# Editing a minibinder against S-adenosylmethionine decarboxylase

The target is S-adenosylmethionine decarboxylase from Candidatus Saccharibacteria: MQMEQVQALIFTIRQADTTRLDDLAYAEKTVHTLAELAGLHALESVSHQFSPQGVSVSLLLAESHATIHTWPESRGAYLSIATCRPLSEDTIETLRQAIADAFYTNTITIESAIL

The starting design is an 82-residue minibinder: QKKKDFYLFLNFEEGEDGTKVNLMAKDKKSGKILREKFEVPSPFSEEDVKEIRKKKEKLAEEKSMEEALKELKKFIIKKASQ

Structure prediction before any mutation:
């Protein structure tokens, strides 16, 4: 088995809407939408609603994963995507705009690495 | 049956004396992307933003991709002039 080139993306989300950040079903739907936009095939998900607030969603993709972890108290979240097929800049920008729409914020920093 | 043929995304940014608006639509099948970026002179209240987001969702359900984007832009511009 030969490992392919892997792209790791981290979206740091700030100044987001706290109601959206604390809504488990919404976060899960959002991660699924992001996977679809990236052309990645979702298999299974696990998710958890924290007390008093905050959610985590991990989405298992074919040969990769996508996750989001939120901190409504800080109006922030981290969303990560790993993929064996590096995404184009247009796709990354599409993901950024989808995240901005989903969480009502334009304060999003993107870090990427090709491994 | 529900007809969700495309994604429609909306983002607001603060401008100097108004609001920068970014719209993007992406067809689910073809991958075609339409973008509209414009600025309006008015800042929007939280109530205005809520109304605009509600209109976006309605247009995405009821119109074609091109129509939804065009009508949403018109609605935002009209809201800014009120």
């Amino acid at each position: 088995m030969q490992m392919e080139q892997v792209q790791a993306l981290i979206f740091t989300i700030r100044q987001a809407d706290t109601t959206r950040l604390d809504d488990l079903a919404y976060a899960e739907k959002t991660v699924h939408t992001l996977a679809e936009l990236a052309g990645l095939h979702a298999l299974e998900s696990v998710s958890h609603q924290f007390s008093p607030q905050g959610v985590s969603v991990s989405l298992l993709l074919a040969e990769s994963h996508a996750t989001i972890h939120t901190w409504p108290e800080s109006r922030g979240a981290y969303l990560s995507i790993a993929t064996c097929r590096p995404l184009s800049e247009d796709t990354i920008e599409t993901l950024r705009q989808a995240i901005a729409d989903a969480f009502y914020t334009n304060t999003i920093t993107i870090e990427s690495a090709i491994l | 049956q529900k007809k969700k043929d495309f994604y429609l995304f909306l983002n607001f940014e603060e401008g100097e004396d108004g609001t920068k608006v970014n719209l993007m639509a992406k067809d689910k099948k073809s991958g075609k992307i339409l973008r509209e970026k414009f600025e309006v002179p008015s800042p929007f209240s939280e109530e205005d933003v809520k109304e605009i987001r509600k209109k976006k969702e309605k247009l995405a359900e009821e119109k074609s991709m091109e129509e939804a984007l065009k009508e949403l832009k018109k609605f935002i511009i009209k809201k800014a002039s009120q």

The site combines helical target residues (T33, E36, L37, T94, Q97, A98, A100 and D101) with the loop residues Y104 and N106. The binder lays its first strand along this surface, making contact through Y7, F9, N11, E13 and the backbone of L10. Its second strand contributes M24 and K26, and its first helix R53 and K56.

All structures and binding effects here are computational predictions, with no experimental measurements behind them. Each trial edits the incumbent, the best binder so far, and is compared with it.

## Trial 1

What happens with L to I at position 8 and R to H at position 53? Predicted binding is greatly improved, and both edits carry forward.

Position 8, in the first strand, only grazes target D101 either way. In the first helix, R53 packs against target Y104, while H53 rests on D101 as well. Binder V49 and K50 now also reach Y104, and binder E46 gains a salt bridge to target R75. The compact histidine may let the helix settle closer, though neither edit is tested alone.

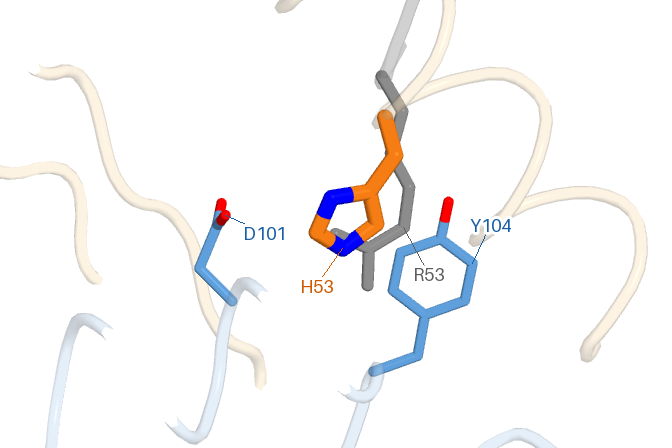
R to H at position 53 beside target D101 and Y104, with the old side chain gray, the new one orange and target residues blue. These views use one predicted model apiece and draw its polar contacts as dashes; the discussion ignores those that don't recur across predictions.

## Trial 2

How does the binder fare with F to Y at position 9 and M to A at position 24? Predicted binding is sharply reduced, so the incumbent stays.

Binder F9 nestles among target L37, Q97, A98 and D101, and binder M24 touches target T94. The variant cannot be placed reliably, leaving its contacts unknown. Burying a hydroxyl in a partly nonpolar patch could be costly, as could trimming methionine to a methyl group.

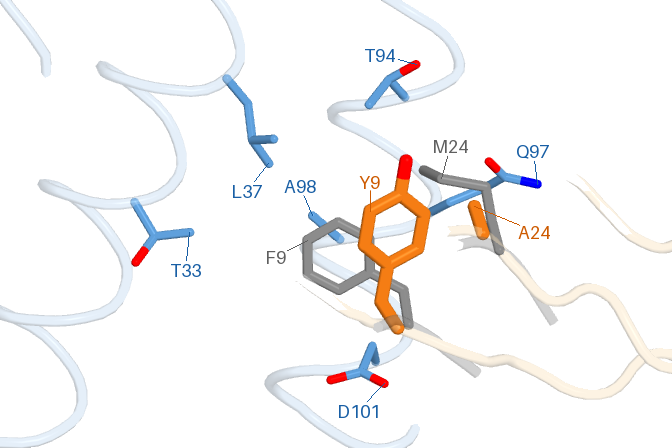
F to Y at position 9 and M to A at position 24, with target T33, L37, T94, Q97, A98 and D101.

## Trial 3

What about I to A at position 8, F to I at position 9 and K to H at position 56? The result is a large reduction in predicted binding.

No dependable complex emerges. Isoleucine lacks the flat ring of binder F9, and histidine, shorter than lysine and mostly neutral, is unlikely to preserve the salt bridge from binder K56 to target D101. Either could contribute.

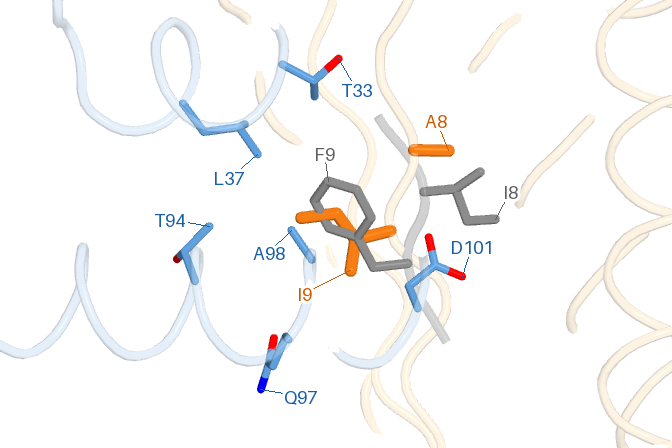
F to I at position 9 and I to A at position 8, near target L37, Q97, A98 and D101.

## Trial 4

What follows from N to Q at position 11 and E to W at position 57? Predicted binding is much reduced.

In the incumbent, N11 lies against target A100, while E57, in the first helix, has no consistent partner. The variant's placement is uncertain, so crowding by the longer amide or the bulky tryptophan is only a guess.

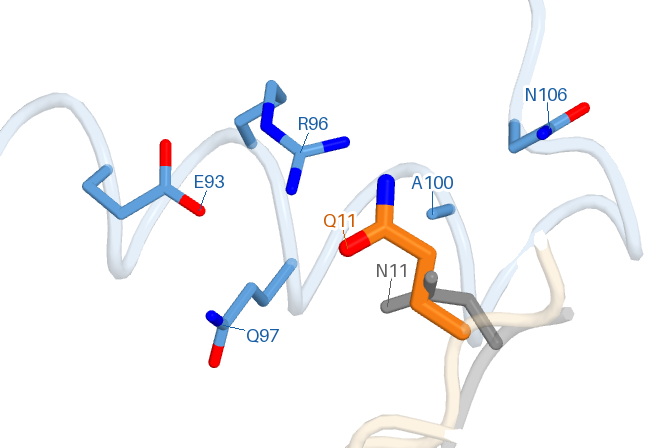
N to Q at position 11, overlaid on the incumbent's pose, near target Q97, A100 and N106.

## Trial 5

Where do F to L at position 9, R to Y at position 35 and E to Q at position 46 lead? They leave predicted binding greatly reduced.

The edits remove the binder's F9 ring, the third-strand arginine that hydrogen-bonds to target Q97, and the negative charge facing target R75. There is no trustworthy model of the new complex, and the effects cannot be separated.

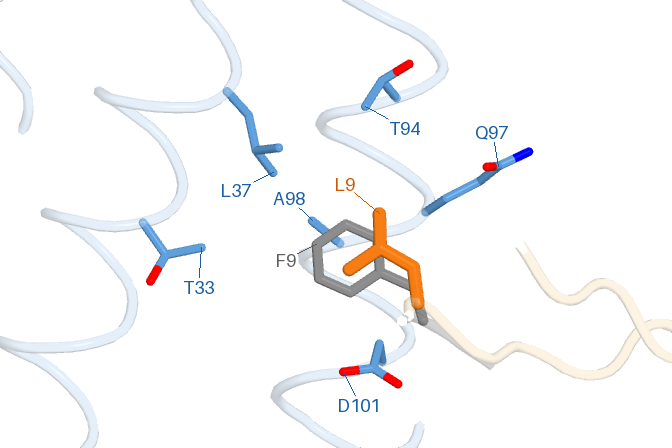
F to L at position 9, among target L37, Q97, A98 and D101.

## Trial 6

What is the effect of N to K at position 11, E to K at position 13 and R to E at position 35? Predicted binding is strongly reduced.

Binder K11 keeps the contact with target A100 and adds a hydrogen bond to target N106, and the binder's N22 backbone gains one to target Q97. However, K13 only brushes N106, where E13 packs, and E35 loses the arginine's bond to Q97. Binder E46 and K50 also let go of target R75 and Y104, respectively. The new hydrogen bonds apparently cannot cover these losses.

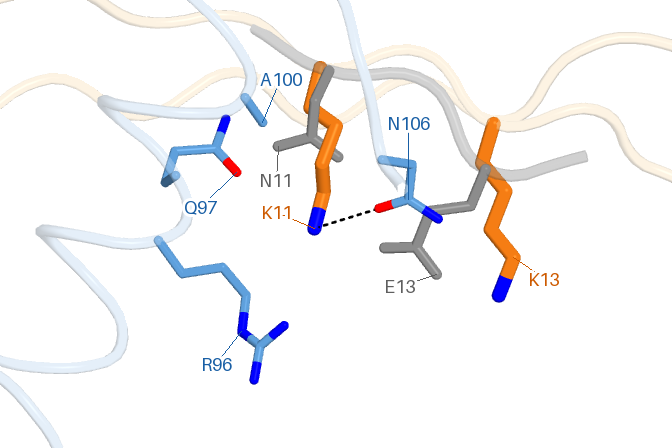
N to K at position 11 and E to K at position 13, with target R96, Q97, A100 and N106.

## Trial 7

How do H to R at position 53 and S to D at position 64 play out? Predicted binding is reduced by a wide margin.

Binder R53 forms a salt bridge with target D101 and still touches target Y104, but the helix contacts made by binder E46, V49 and K50 disappear. Position 64, in a loop, has no lasting target contact in either form. This mirrors trial 1 and suggests that seating the helix matters more than an extra charge pair.

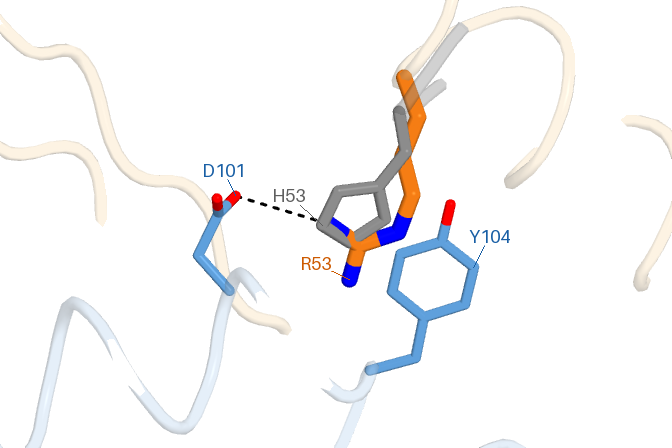
H to R at position 53, beside target D101 and Y104.

## Trial 8

What comes of M to Y at position 24, S to G at position 64 and L to V at position 69? Predicted binding is improved, and all three edits enter the incumbent.

On the second strand, Y24 packs against target T94 and Q97, where the outgoing methionine reaches only T94. A broad ring may cover this helical surface better. Positions 64 and 69, the latter in the second helix, make no steady contact but could act through the binder's fold. The gain comes even though binder E57 now lies near the similarly negative target D101.

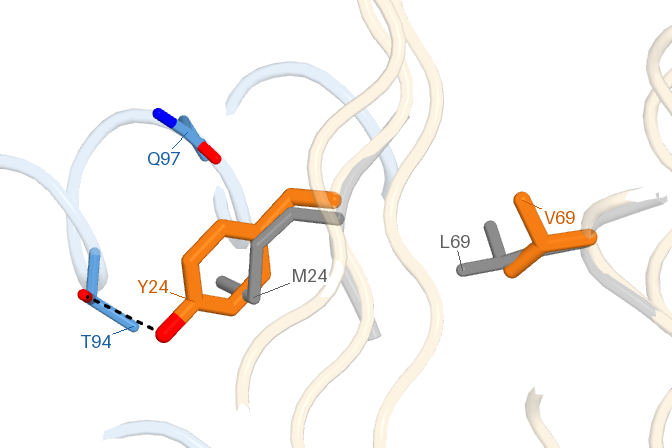
M to Y at position 24 and L to V at position 69, with target T94 and Q97.

## Trial 9

What happens with Y to L at position 24, K to S at position 28 and V to T at position 49? Predicted binding is heavily reduced, and the trial 8 design remains the incumbent.

The binder adopts a different pose. Its L24 loses the tyrosine's contacts with target T94 and Q97, and its T49 loses the valine's contact with target Y104. Loop position 28 has no regular partner before or after. Threonine resembles valine in shape but is more polar, which may suit the Y104 ring less well.

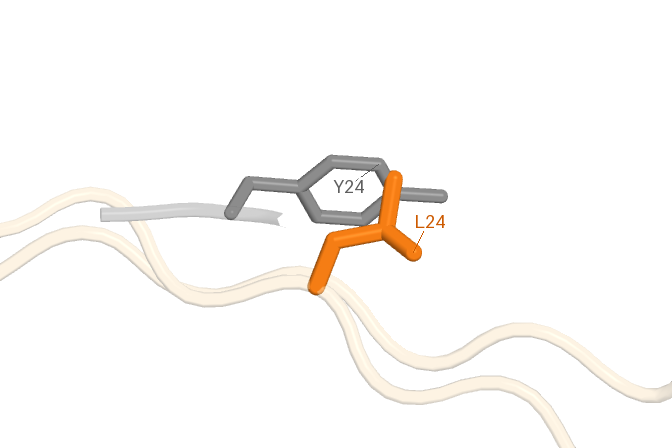
Y to L at position 24, with the old binder overlaid on the new pose and no target residue near enough to draw.

## Trial 10

How does the design respond to F to A at position 12, Y to L at position 24 and K to Q at position 56? There is a steep reduction in predicted binding.

The variant finds no convincing position on the target. It gives up the ring lying on target T94 and Q97 and the charge paired with target D101. Binder F12, in the first strand, hardly meets target N106, but might support the fold.

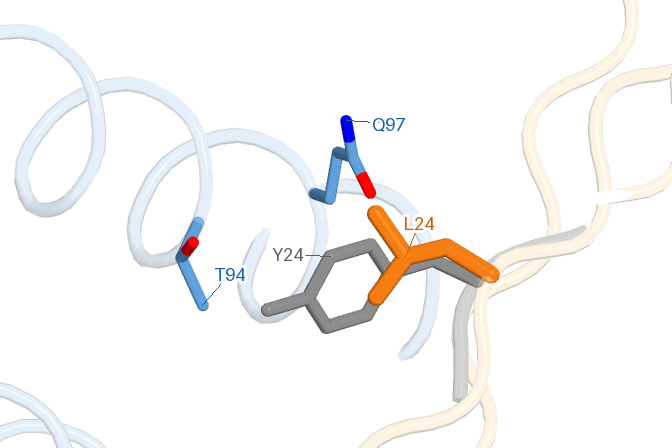
Y to L at position 24, overlaid on the incumbent's pose, with target T94 and Q97.

## Trial 11

What about L to S at position 10 and E to Y at position 46? Predicted binding is greatly reduced.

Binder S10 keeps the backbone hydrogen bond to target D101 and adds another bond to it. Binder Y46 trades the salt bridge with target R75 for packing against target D17 and Y104 and a hydrogen bond to D17. Meanwhile, binder N11 leaves target A100, V49 leaves Y104, and K50 loses a salt bridge that it makes with D17 in the incumbent. Local gains seem to come at the expense of the wider fit.

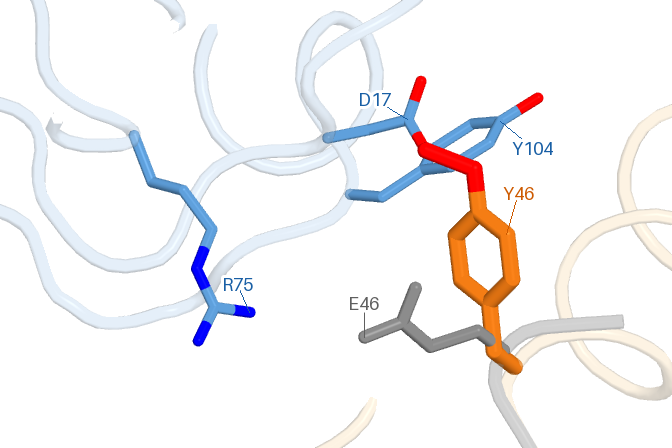
E to Y at position 46, with target D17, R75 and Y104.

## Trial 12

Where do Y to E at position 7 and K to I at position 50 take the design? Predicted binding ends up much reduced.

Binder Y7 lies across target T33, E36 and L37 and hydrogen-bonds to E36. Glutamate would put a negative charge beside that acid, while isoleucine at position 50 cannot pair with target D17. Both explanations are tentative, since the new complex is not modelled with confidence.

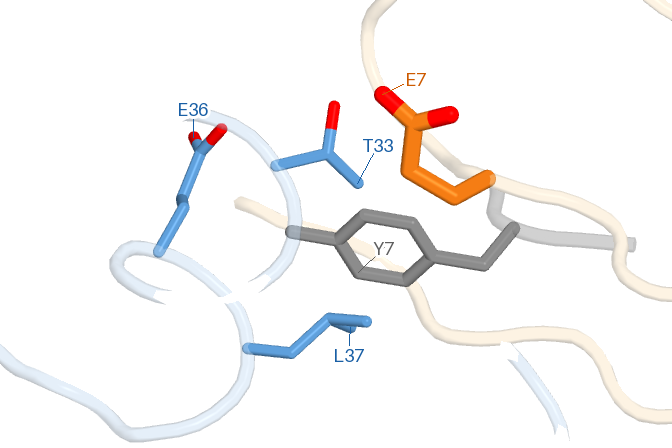
Y to E at position 7, beside target T33, E36 and L37.

## Trial 13

What follows from Y to M at position 24 and H to R at position 53? Together they sharply reduce predicted binding.

Here M24 reaches target T94 and Q97 just as tyrosine does, so its contacts do not explain the drop. Binder R53 again pairs with target D101, while the binder loses its salt bridges to target R75 and D17 and its V49 contact with target Y104. The resemblance to trial 7 points toward arginine without isolating it.

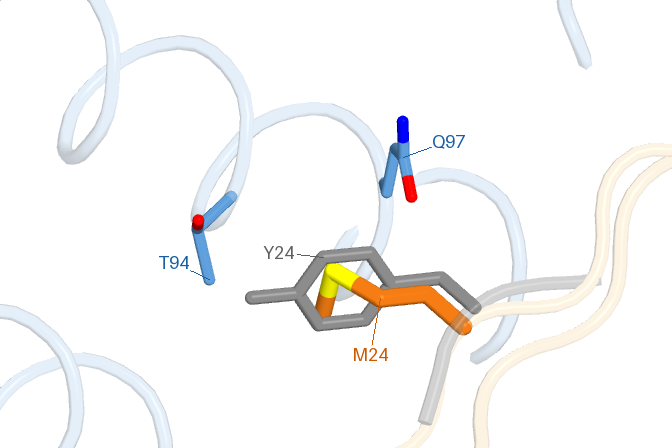
Y to M at position 24, with target T94 and Q97.

## Trial 14

What is the effect of F to H at position 9, E to Q at position 46 and V to I at position 49? Predicted binding is strongly reduced.

No reliable pose is available to interpret. Histidine keeps a ring but brings polarity toward target L37 and A98. Glutamine cannot form the salt bridge to target R75, and isoleucine adds bulk beside target Y104. Any of these might matter.

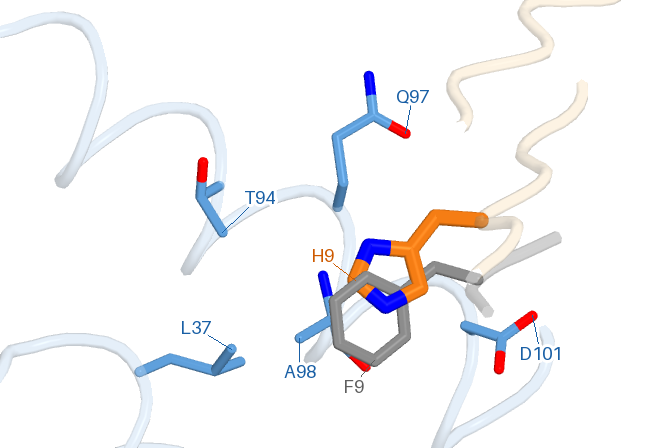
F to H at position 9, among target L37, T94, Q97, A98 and D101.

## Trial 15

How do E to Y at position 13, E to H at position 46 and K to L at position 50 fare? Predicted binding is reduced, though less severely than in the other setbacks.

Binder Y13 keeps the packing against target N106 and hydrogen-bonds to it and to target R96, while the binder's F12 backbone also bonds to N106. Binder H46 hydrogen-bonds to target D17, and L50 still touches target Y104. These contacts may partly offset the lost salt bridges to target R75 and D17 and the lost contact between binder N11 and target A100.

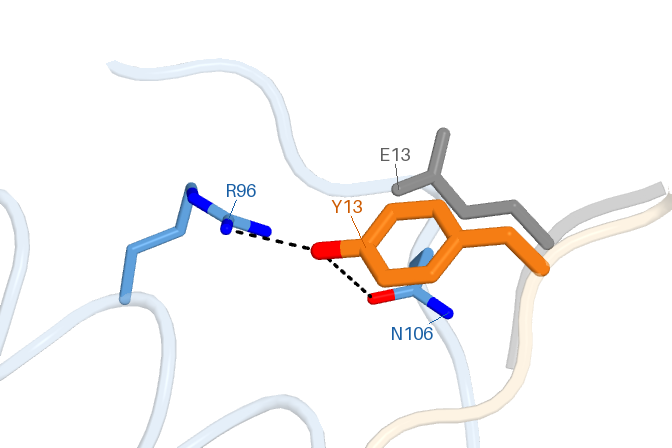
E to Y at position 13, with target R96 and N106.

## Trial 16

What comes of I to K at position 8 and K to R at position 56? A large reduction in predicted binding follows.

Arginine retains the charge that binder K56 offers target D101, but its broader tip may fit differently. Lysine at position 8 replaces a nonpolar residue that scarcely reaches D101 and could disturb the strand. With the variant's placement unresolved, contacts cannot settle the cause.

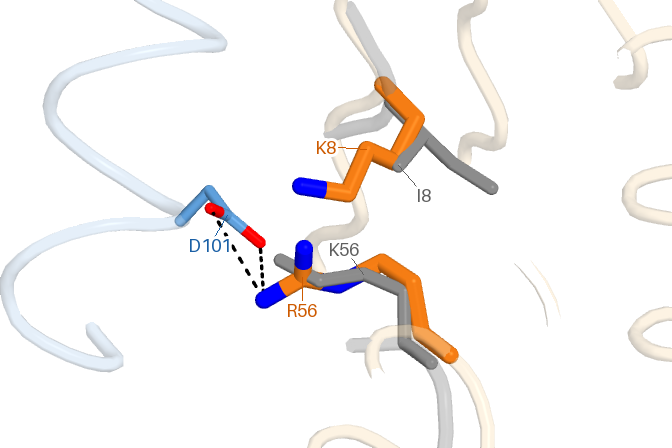
K to R at position 56 and I to K at position 8, near target D101.

## Trial 17

What happens with I to M at position 8, F to V at position 9 and E to V at position 46? Predicted binding is greatly reduced, and the incumbent stays.

The model offers no credible arrangement of the pair. Valine is probably too small to replace binder F9 against target L37 and A98, and at position 46 it has no charge to offer target R75.

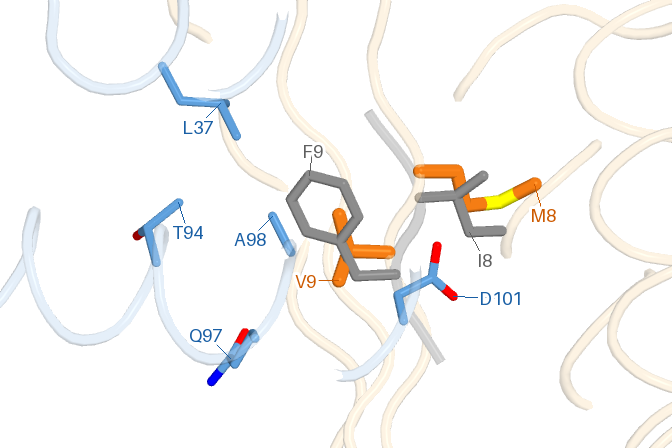
F to V at position 9 and I to M at position 8, with target L37, T94, Q97, A98 and D101.

## What does this target want from a binder?

The best design comes from trial 8 and carries I8, Y24, H53, G64 and V69: QKKKDFYIFLNFEEGEDGTKVNLYAKDKKSGKILREKFEVPSPFSEEDVKEIHKKKEKLAEEKGMEEAVKELKKFIIKKASQ

Its interface is modelled with confidence, and its predicted binding is greatly improved over the start.

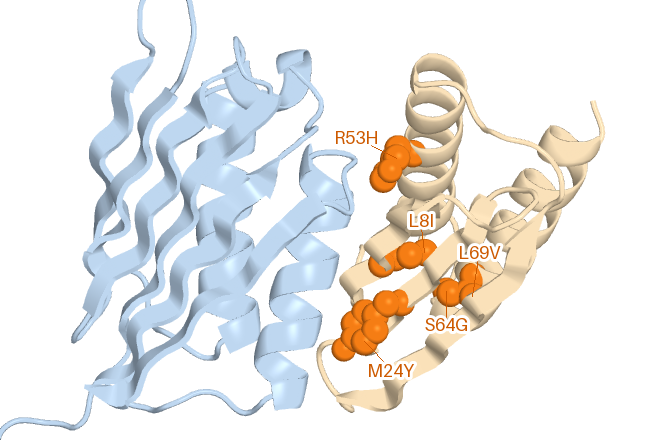
The whole final complex, with the target pale blue, the binder pale orange and side chains that differ from the start as orange spheres.

On the binder's strands, the predictions favor aromatic side chains: Y7 against target T33, E36 and L37, F9 among target L37, Q97, A98 and D101, and, more tentatively, Y24 over target T94 and Q97. The binder's L10 backbone bonds to target D101, while its polar N11 and E13 rest on target A100 and N106.

On the binder's first helix, they favor a compact H53, a small nonpolar V49 and the long chain of K50 around target Y104. Complementary charges complete the fit, with binder E46, K50 and K56 pairing with target R75, D17 and D101, respectively.

The predictions argue against replacing F9, placing an acid at position 7, restoring arginine at position 53 or giving up those salt bridges. Every trial combines edits, so these preferences are inferences. Across the trials, preserving the fit of strand and helix together tends to serve predicted binding better than adding a local hydrogen bond or charge pair.